Client: The target is a bacterial AsnC family transcriptional regulator.

Target sequence: MSLSLDEIDLQILSLKQADASVSNADLARQIGMAPSAALERVKKLEQKGVIQQYTARLSADLLGLRLLAFIFIKSSEGLGNATVAKQLAKIPDVLELHHIAGDDCYLVKVRASDPQSLIRLMREKMGKIRGILSTKTTIVLETLKETNQLPVPGTL

Starting minibinder: GRHYTKKEASEIAIQLSLENYDPKKEKGWSWTINVEDKDGNLQDVTFTPDDTLEDVKAKIAAAQ

Folding the sequences together gives this model.
Amino acid sequence: MSLSLDEIDLQILSLKQADASVSNADLARQIGMAPSAALERVKKLEQKGVIQQYTARLSADLLGLRLLAFIFIKSSEGLGNATVAKQLAKIPDVLELHHIAGDDCYLVKVRASDPQSLIRLMREKMGKIRGILSTKTTIVLETLKETNQLPVPGTL
Amino acid sequence: GRHYTKKEASEIAIQLSLENYDPKKEKGWSWTINVEDKDGNLQDVTFTPDDTLEDVKAKIAAAQ
Repeated sequence: MSLSLDEIDLQILSLKQADASVSNADLARQIGMAPSAALERVKKLEQKGVIQQYTARLSADLLGLRLLAFIFIKSSEGLGNATVAKQLAKIPDVLELHHIAGDDCYLVKVRASDPQSLIRLMREKMGKIRGILSTKTTIVLETLKETNQLPVPGTL
Repeated sequence: GRHYTKKEASEIAIQLSLENYDPKKEKGWSWTINVEDKDGNLQDVTFTPDDTLEDVKAKIAAAQ
């Protein structure tokens, strides 16, 4: 059992994911528990690592990060060598980094405010990485759905 | 949300290629962008470290 999670745990996860700022008193009321019991449940979910962190979701549009691109990167990395991936992971502008099946390449998600910012990122940060064989840069025309929310079992 | 039209994305990709072109060719790799063709479709255009700036411009023009 993920398996150590009962129905109350799943309800907590759903409520916390929908609004992490919910007060313990309101959370306890909604799940039908005393505030101290609800708090203990939440602490256990955090200790188990089911709740990894609390964060704010920001608007890229309102922050002027209009440019969204995916970059496919092939590397010359050999057996046990992830040097390119490690360097890509250090770049703050890189929001996601995946080693994907198929053409044996990395998929990188980047956001930038404008074309010049993307040019500088590629020239000054990615351009210094040894071991890149090729890139393909694909600019996103429209984001139709983008979410980090996970489907919590039993909540739909 | 809408970010860019196909034309705008093509222009950005072209600008990226021209601005990042390295005339010294000391630290280059192949790169591919999407360029809008005359039919309004985005096509892959690939450049190599052996391409001169004129080669890059010619490949872009041929795709358009």

Consultant: All structures and effects here come from prediction rather than measurement, so real binding may differ.

Client: What does Ser30Arg + Asn34Asp do to the binder?

Consultant: It is predicted to impair binding severely. Arg30 keeps serine's backbone hydrogen bonds to target Leu133 and Thr135 and adds contact with Ser134, but binder Trp29 loses target Gly127 and Ser134. Asp34 brings a charge near the same target strand. Either mutation could be responsible.

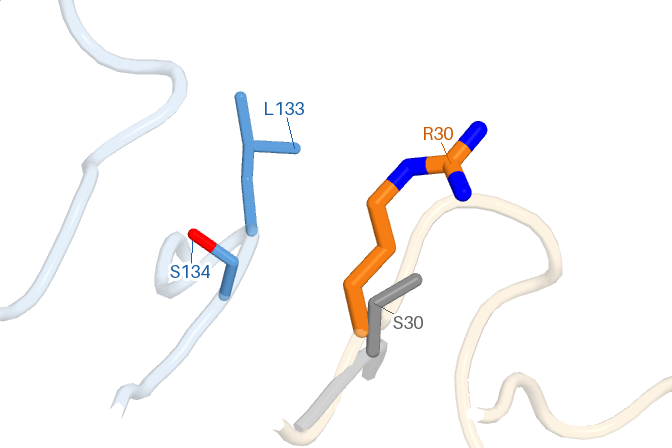
Ser30Arg near target Leu133 and Ser134, with the old side chain gray, the new one orange and target residues blue. In every panel, a dashed line is a polar contact in that particular model; only those that persist from model to model count as bonds in the text.

Client: And Asn20Trp + Ser30Trp?

Consultant: That pair is predicted to be harmful. Trp20, on the binder's first helix, reaches target Met122 and Arg123, while Trp30 meets target Ser134. However, binder Leu16 loses target Met122 and Thr137, so the added bulk may displace existing packing.

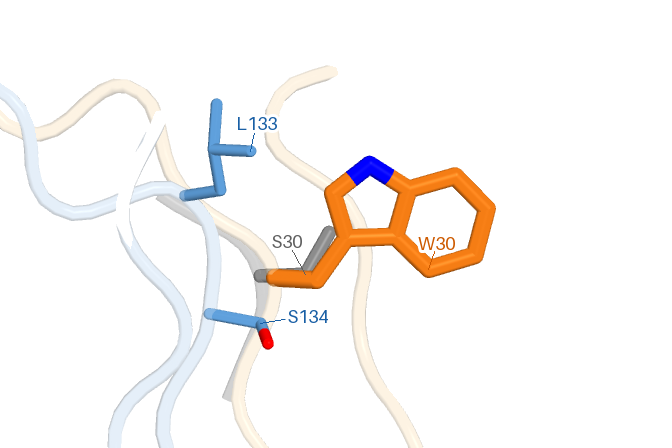
Ser30Trp with target Leu133 and Ser134.

Client: What about Pro23Ser?

Consultant: It is predicted to improve binding, and this variant becomes the parent. Proline has no stable target contact, whereas serine rests against target Arg123. Binder Asn20 gains a hydrogen bond to target Ile119's backbone, and binder Trp29 trades target Leu133 and Ser134 for Met126. Removing the rigid proline may let the helix settle.

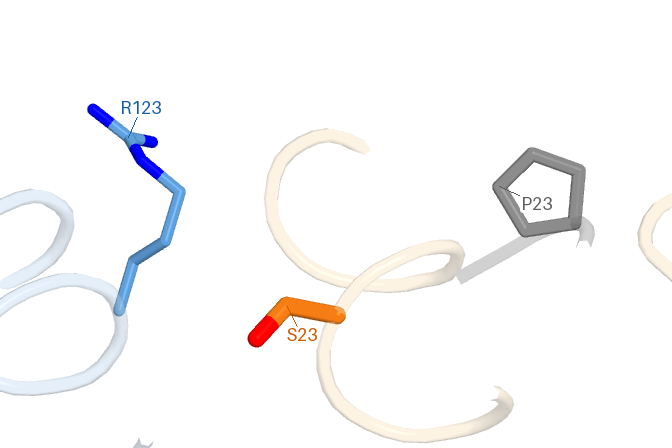
Pro23Ser beside target Arg123, with the old binder overlaid on the new pose.

Client: How does Gln15Met + Thr32Trp fare?

Consultant: Binding is predicted to diminish sharply. Met15 still touches target Ile119, and Trp32 keeps the backbone bonds to target Thr135 and Thr137 and the contact with Lys136. These contacts don't explain the loss, though threonine generally suits strands well.

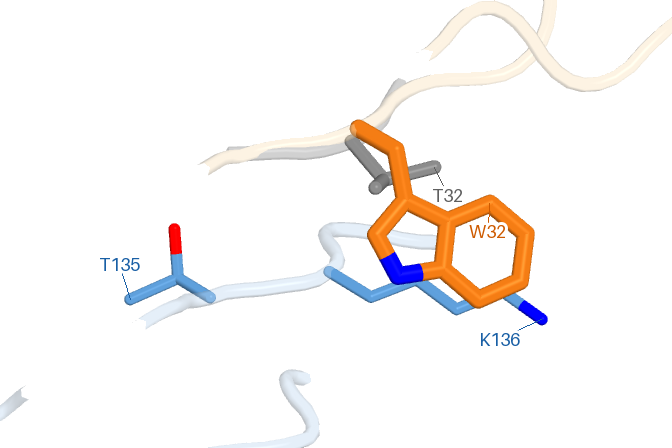
Thr32Trp with target Thr135 and Lys136.

Client: Suppose we make Lys6Glu?

Consultant: The charge reversal is predicted to impair binding. Both side chains lie against target Leu141, and binder Glu19 and Leu42 even gain contacts, leaving the cause unclear.

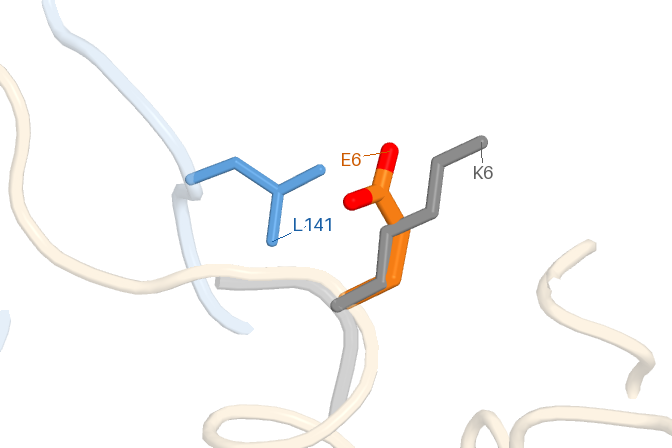
Lys6Glu beside target Leu141.

Client: What happens with Ala13Gly + Lys27Asn?

Consultant: Together they are predicted to boost binding, and both carry into the new parent. Lys27 only grazes target Gly127, but the shorter asparagine hydrogen-bonds to its backbone. Gly13 gives up a faint contact with target Ile139. The new bond is a plausible cause, although neither mutation is tested alone.

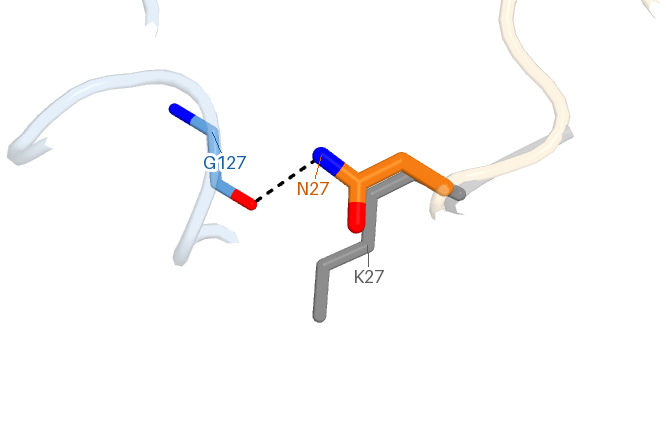
Lys27Asn next to target Gly127.

Client: And Ile33Met, in the binder's first strand?

Consultant: It is predicted to be very harmful. Methionine sits against target Thr137, which isoleucine only brushes. That extra contact doesn't explain the result; perhaps the branched isoleucine supports the binder's strand better.

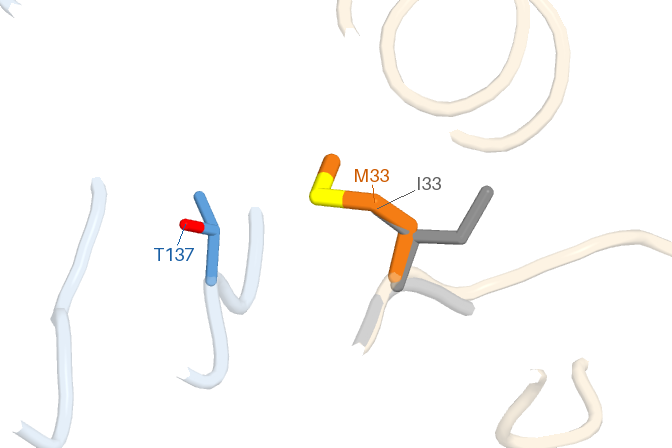
Ile33Met with target Thr137.

Client: What does Ala9Ile do?

Consultant: This mutation is predicted to diminish binding. Alanine touches target Ile139, and isoleucine reaches Leu141 as well. The chemistry matches that hydrophobic patch, so size may be the problem where helix meets strand.

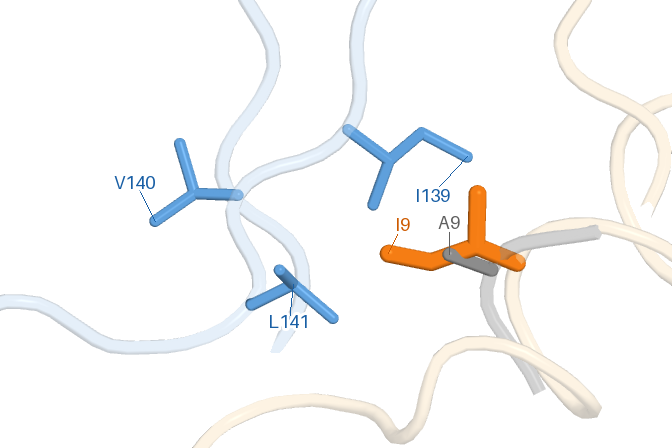
Ala9Ile near target Ile139, Val140 and Leu141.

Client: How about Lys24Leu?

Consultant: It is predicted to be harmless, with no gain, so the parent stays. Lysine scarcely reaches target Met122, and leucine has no lasting contact. Binder Leu16 loses target Thr137 without evident cost.

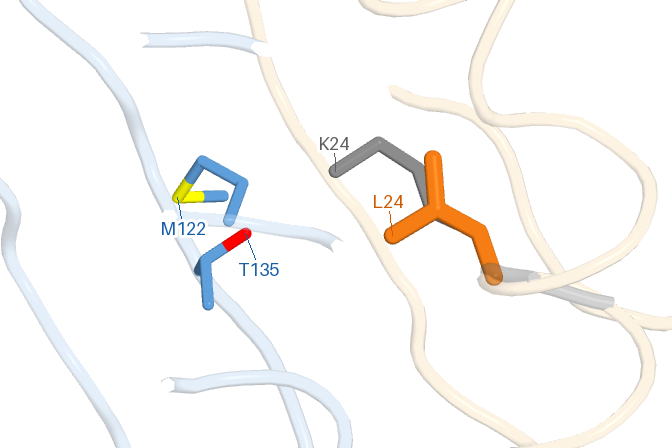
Lys24Leu with target Met122 and Thr135.

Client: What about His3Gly + Tyr4Trp, in the binder's opening loop?

Consultant: Binding is predicted to stay about the same, and neither is kept. Gly3 loses histidine's hydrogen bonds to target Arg66, Leu141 and Thr143. Trp4 keeps tyrosine's contacts, adds target Pro115 and Ile139, and bonds to target Arg66's backbone. The gains may offset the losses.

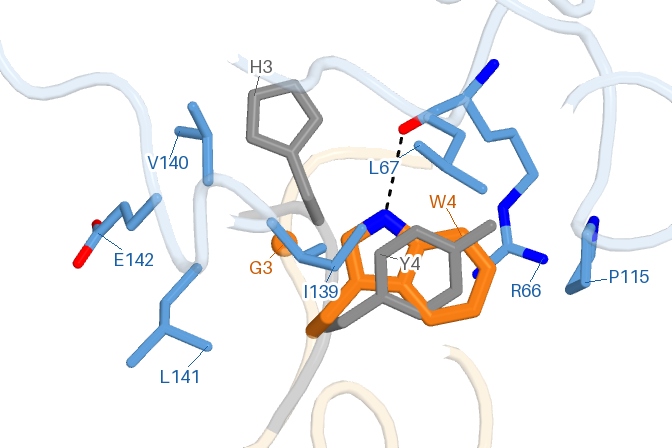
Tyr4Trp + His3Gly near target Arg66, Leu67, Pro115 and Ile139 through Glu142.

Client: And Lys6Trp + Glu19Thr?

Consultant: These are predicted to impair binding greatly. Trp6 touches target Leu141 as lysine does. Thr19 swaps glutamate's hydrogen bond to target Gln116 for a backbone bond to Arg123. Binder Tyr4 also loses target Arg66, and binder Gln15 loses target Ile119, so the damage could start at either position.

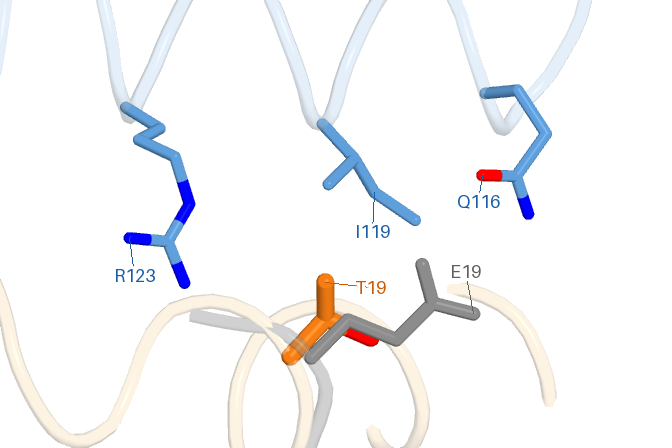
Glu19Thr with target Gln116, Ile119 and Arg123.

Client: What does Ser30Tyr do alone?

Consultant: It is predicted to be highly harmful. The backbone bonds to target Leu133 and Thr135 disappear, the binder shifts, and even its distant His3 loses contacts. Given the arginine and tryptophan variants too, this position seems to need a small side chain.

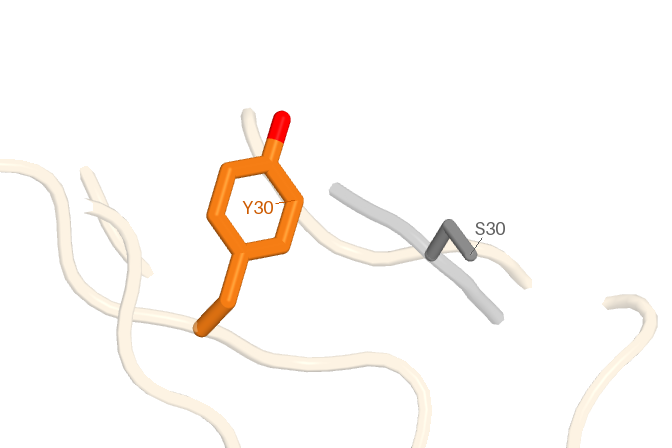
Ser30Tyr, with the old binder overlaid on the new pose and no target residue near enough to draw.

Client: How does Gly1Ser + Asn20Leu compare?

Consultant: The pair is predicted to diminish binding. Ser1 adds a hydrogen bond to target Asp61. Leu20 touches target Met122 but cannot make asparagine's bonds to Ile119 and Arg123. Binder Glu19 and Asn27 also lose their hydrogen bonds, though Glu19 gains a salt bridge to target Arg123. Disrupting this polar network may outweigh the gains.

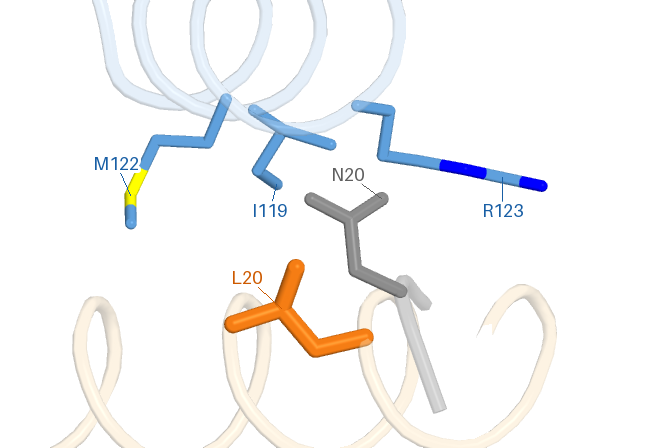
Asn20Leu with target Ile119, Met122 and Arg123.

Client: What about Thr5Tyr + Ala9Asp?

Consultant: They are predicted to impair binding drastically, leaving no reliable binding arrangement. In the parent, Thr5 skims target Leu141 and Ala9 lies against target Ile139. A charge on that hydrophobic patch is a likely problem, but tyrosine may contribute.

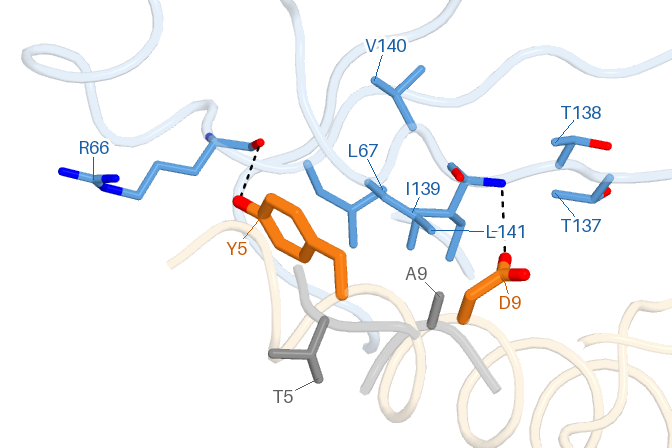
Ala9Asp + Thr5Tyr near target Arg66, Leu67 and Thr137 through Leu141.

Client: And Arg2Leu + Tyr4Trp?

Consultant: This variant is predicted to be harmless but no better, so it is set aside. Leu2 meets target Asp61 and Arg66, whereas arginine has only glancing contacts. Trp4 again reaches target Pro115, while binder His3 loses some contact with target Arg66 and Leu141. The loop appears adaptable.

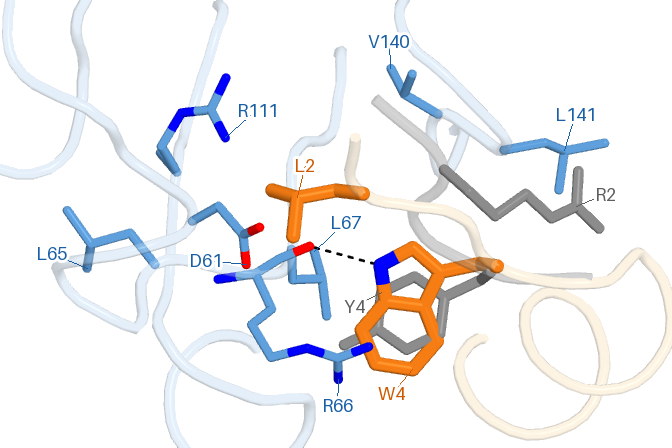
Tyr4Trp + Arg2Leu among target residues including Asp61, Arg66, Leu67 and Leu141.

Client: What of Leu42Gln + Asp44Glu, in the second strand?

Consultant: That combination is predicted to be harmful. Glu44 preserves the salt bridge to target Lys136, but polar Gln42 loses leucine's slight contact with target Leu141, and binder Tyr4 loses target Arg66. Which mutation matters is unresolved.

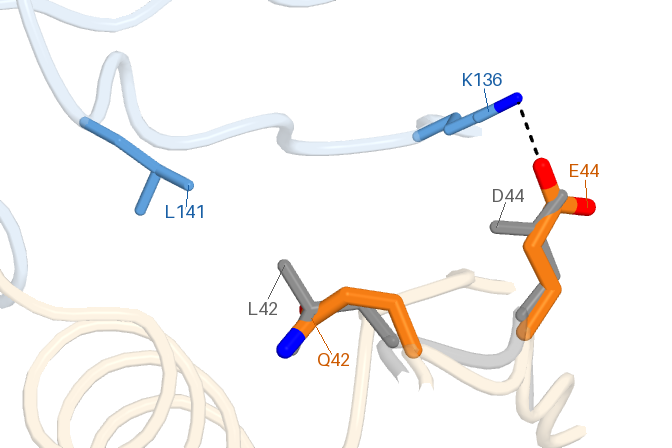
Asp44Glu + Leu42Gln with target Lys136 and Leu141.

Client: How about Glu19Arg + Asn27Asp?

Consultant: Binding is predicted to diminish steeply. Arg19 still touches target Ile119 but loses the bond to Gln116, and may be repelled by target Arg123, which binder Asn20 no longer bonds to. Asp27's charged side chain cannot donate asparagine's hydrogen bond to target Gly127. Both could contribute.

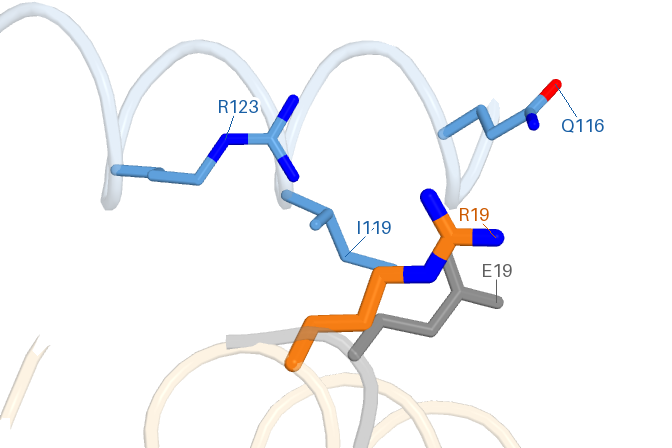
Glu19Arg with target Gln116, Ile119 and Arg123.

Client: And Gln15Lys?

Consultant: It is predicted to leave binding essentially unchanged, and the parent stands. Lysine's long chain lies against target Ile119 much as glutamine's does, and binder Glu19 adds a backbone bond to target Arg123.

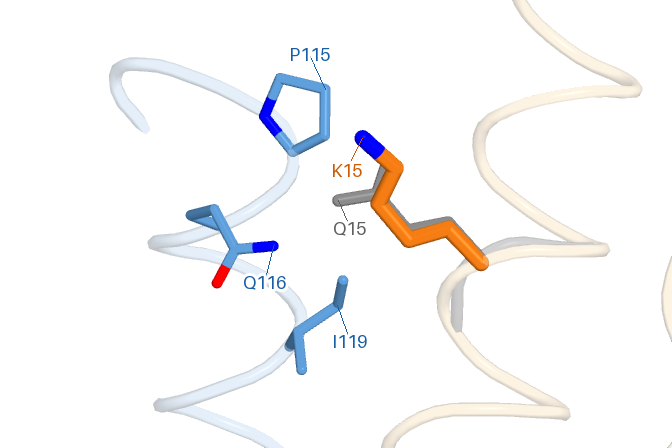
Gln15Lys near target Pro115, Gln116 and Ile119.

Client: Which design is best overall?

Consultant: The one carrying Ala13Gly + Pro23Ser + Lys27Asn is predicted to improve binding greatly over the start, with a confidently modelled interface.

Its sequence is: GRHYTKKEASEIGIQLSLENYDSKKENGWSWTINVEDKDGNLQDVTFTPDDTLEDVKAKIAAAQ

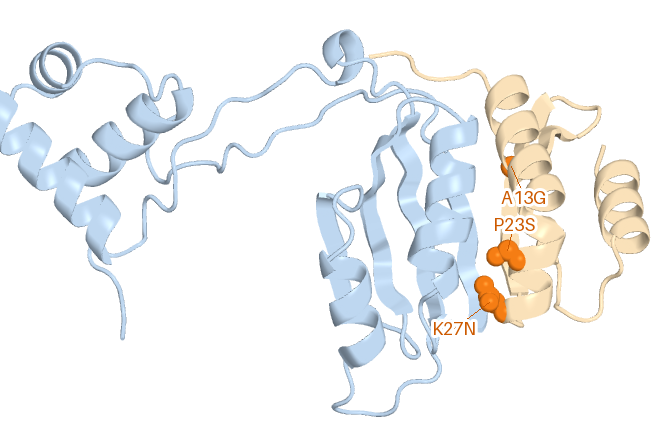
The final complex, with the target pale blue, the binder pale orange and side chains that differ from the start as orange spheres.

Client: So what does this target want from a binder?

Consultant: The predictions favor backbone pairing of binder Ser30 and Thr32 with target Leu133, Thr135 and Thr137, with a small side chain at 30 and isoleucine at 33. Beside them, binder Trp29 covers target Met126 and Ile132, and binder Asp44 pairs with target Lys136.

Along the binder's helix, they favor small Ala9 and hydrophobic Ile12 and Leu16 against target Pro115, Ile119, Met122 and Ile139. Polar binder residues follow: Glu19 bonding to target Gln116, Asn20 to target Ile119 and Arg123, Ser23 against target Arg123, and Asn27 bonding to target Gly127. Binder His3 and Tyr4 hold the region around target Arg66 and Leu141, though this loop tolerates some change, as do binder positions 15 and 24.

In the binder, the predictions argue against bulk at 9 or 30, proline at 23, glutamate at 6 and methionine at 33. Less certainly, since those mutations come in pairs, they discourage charge at 9 and giving up the hydrogen bonds at 19, 20 and 27.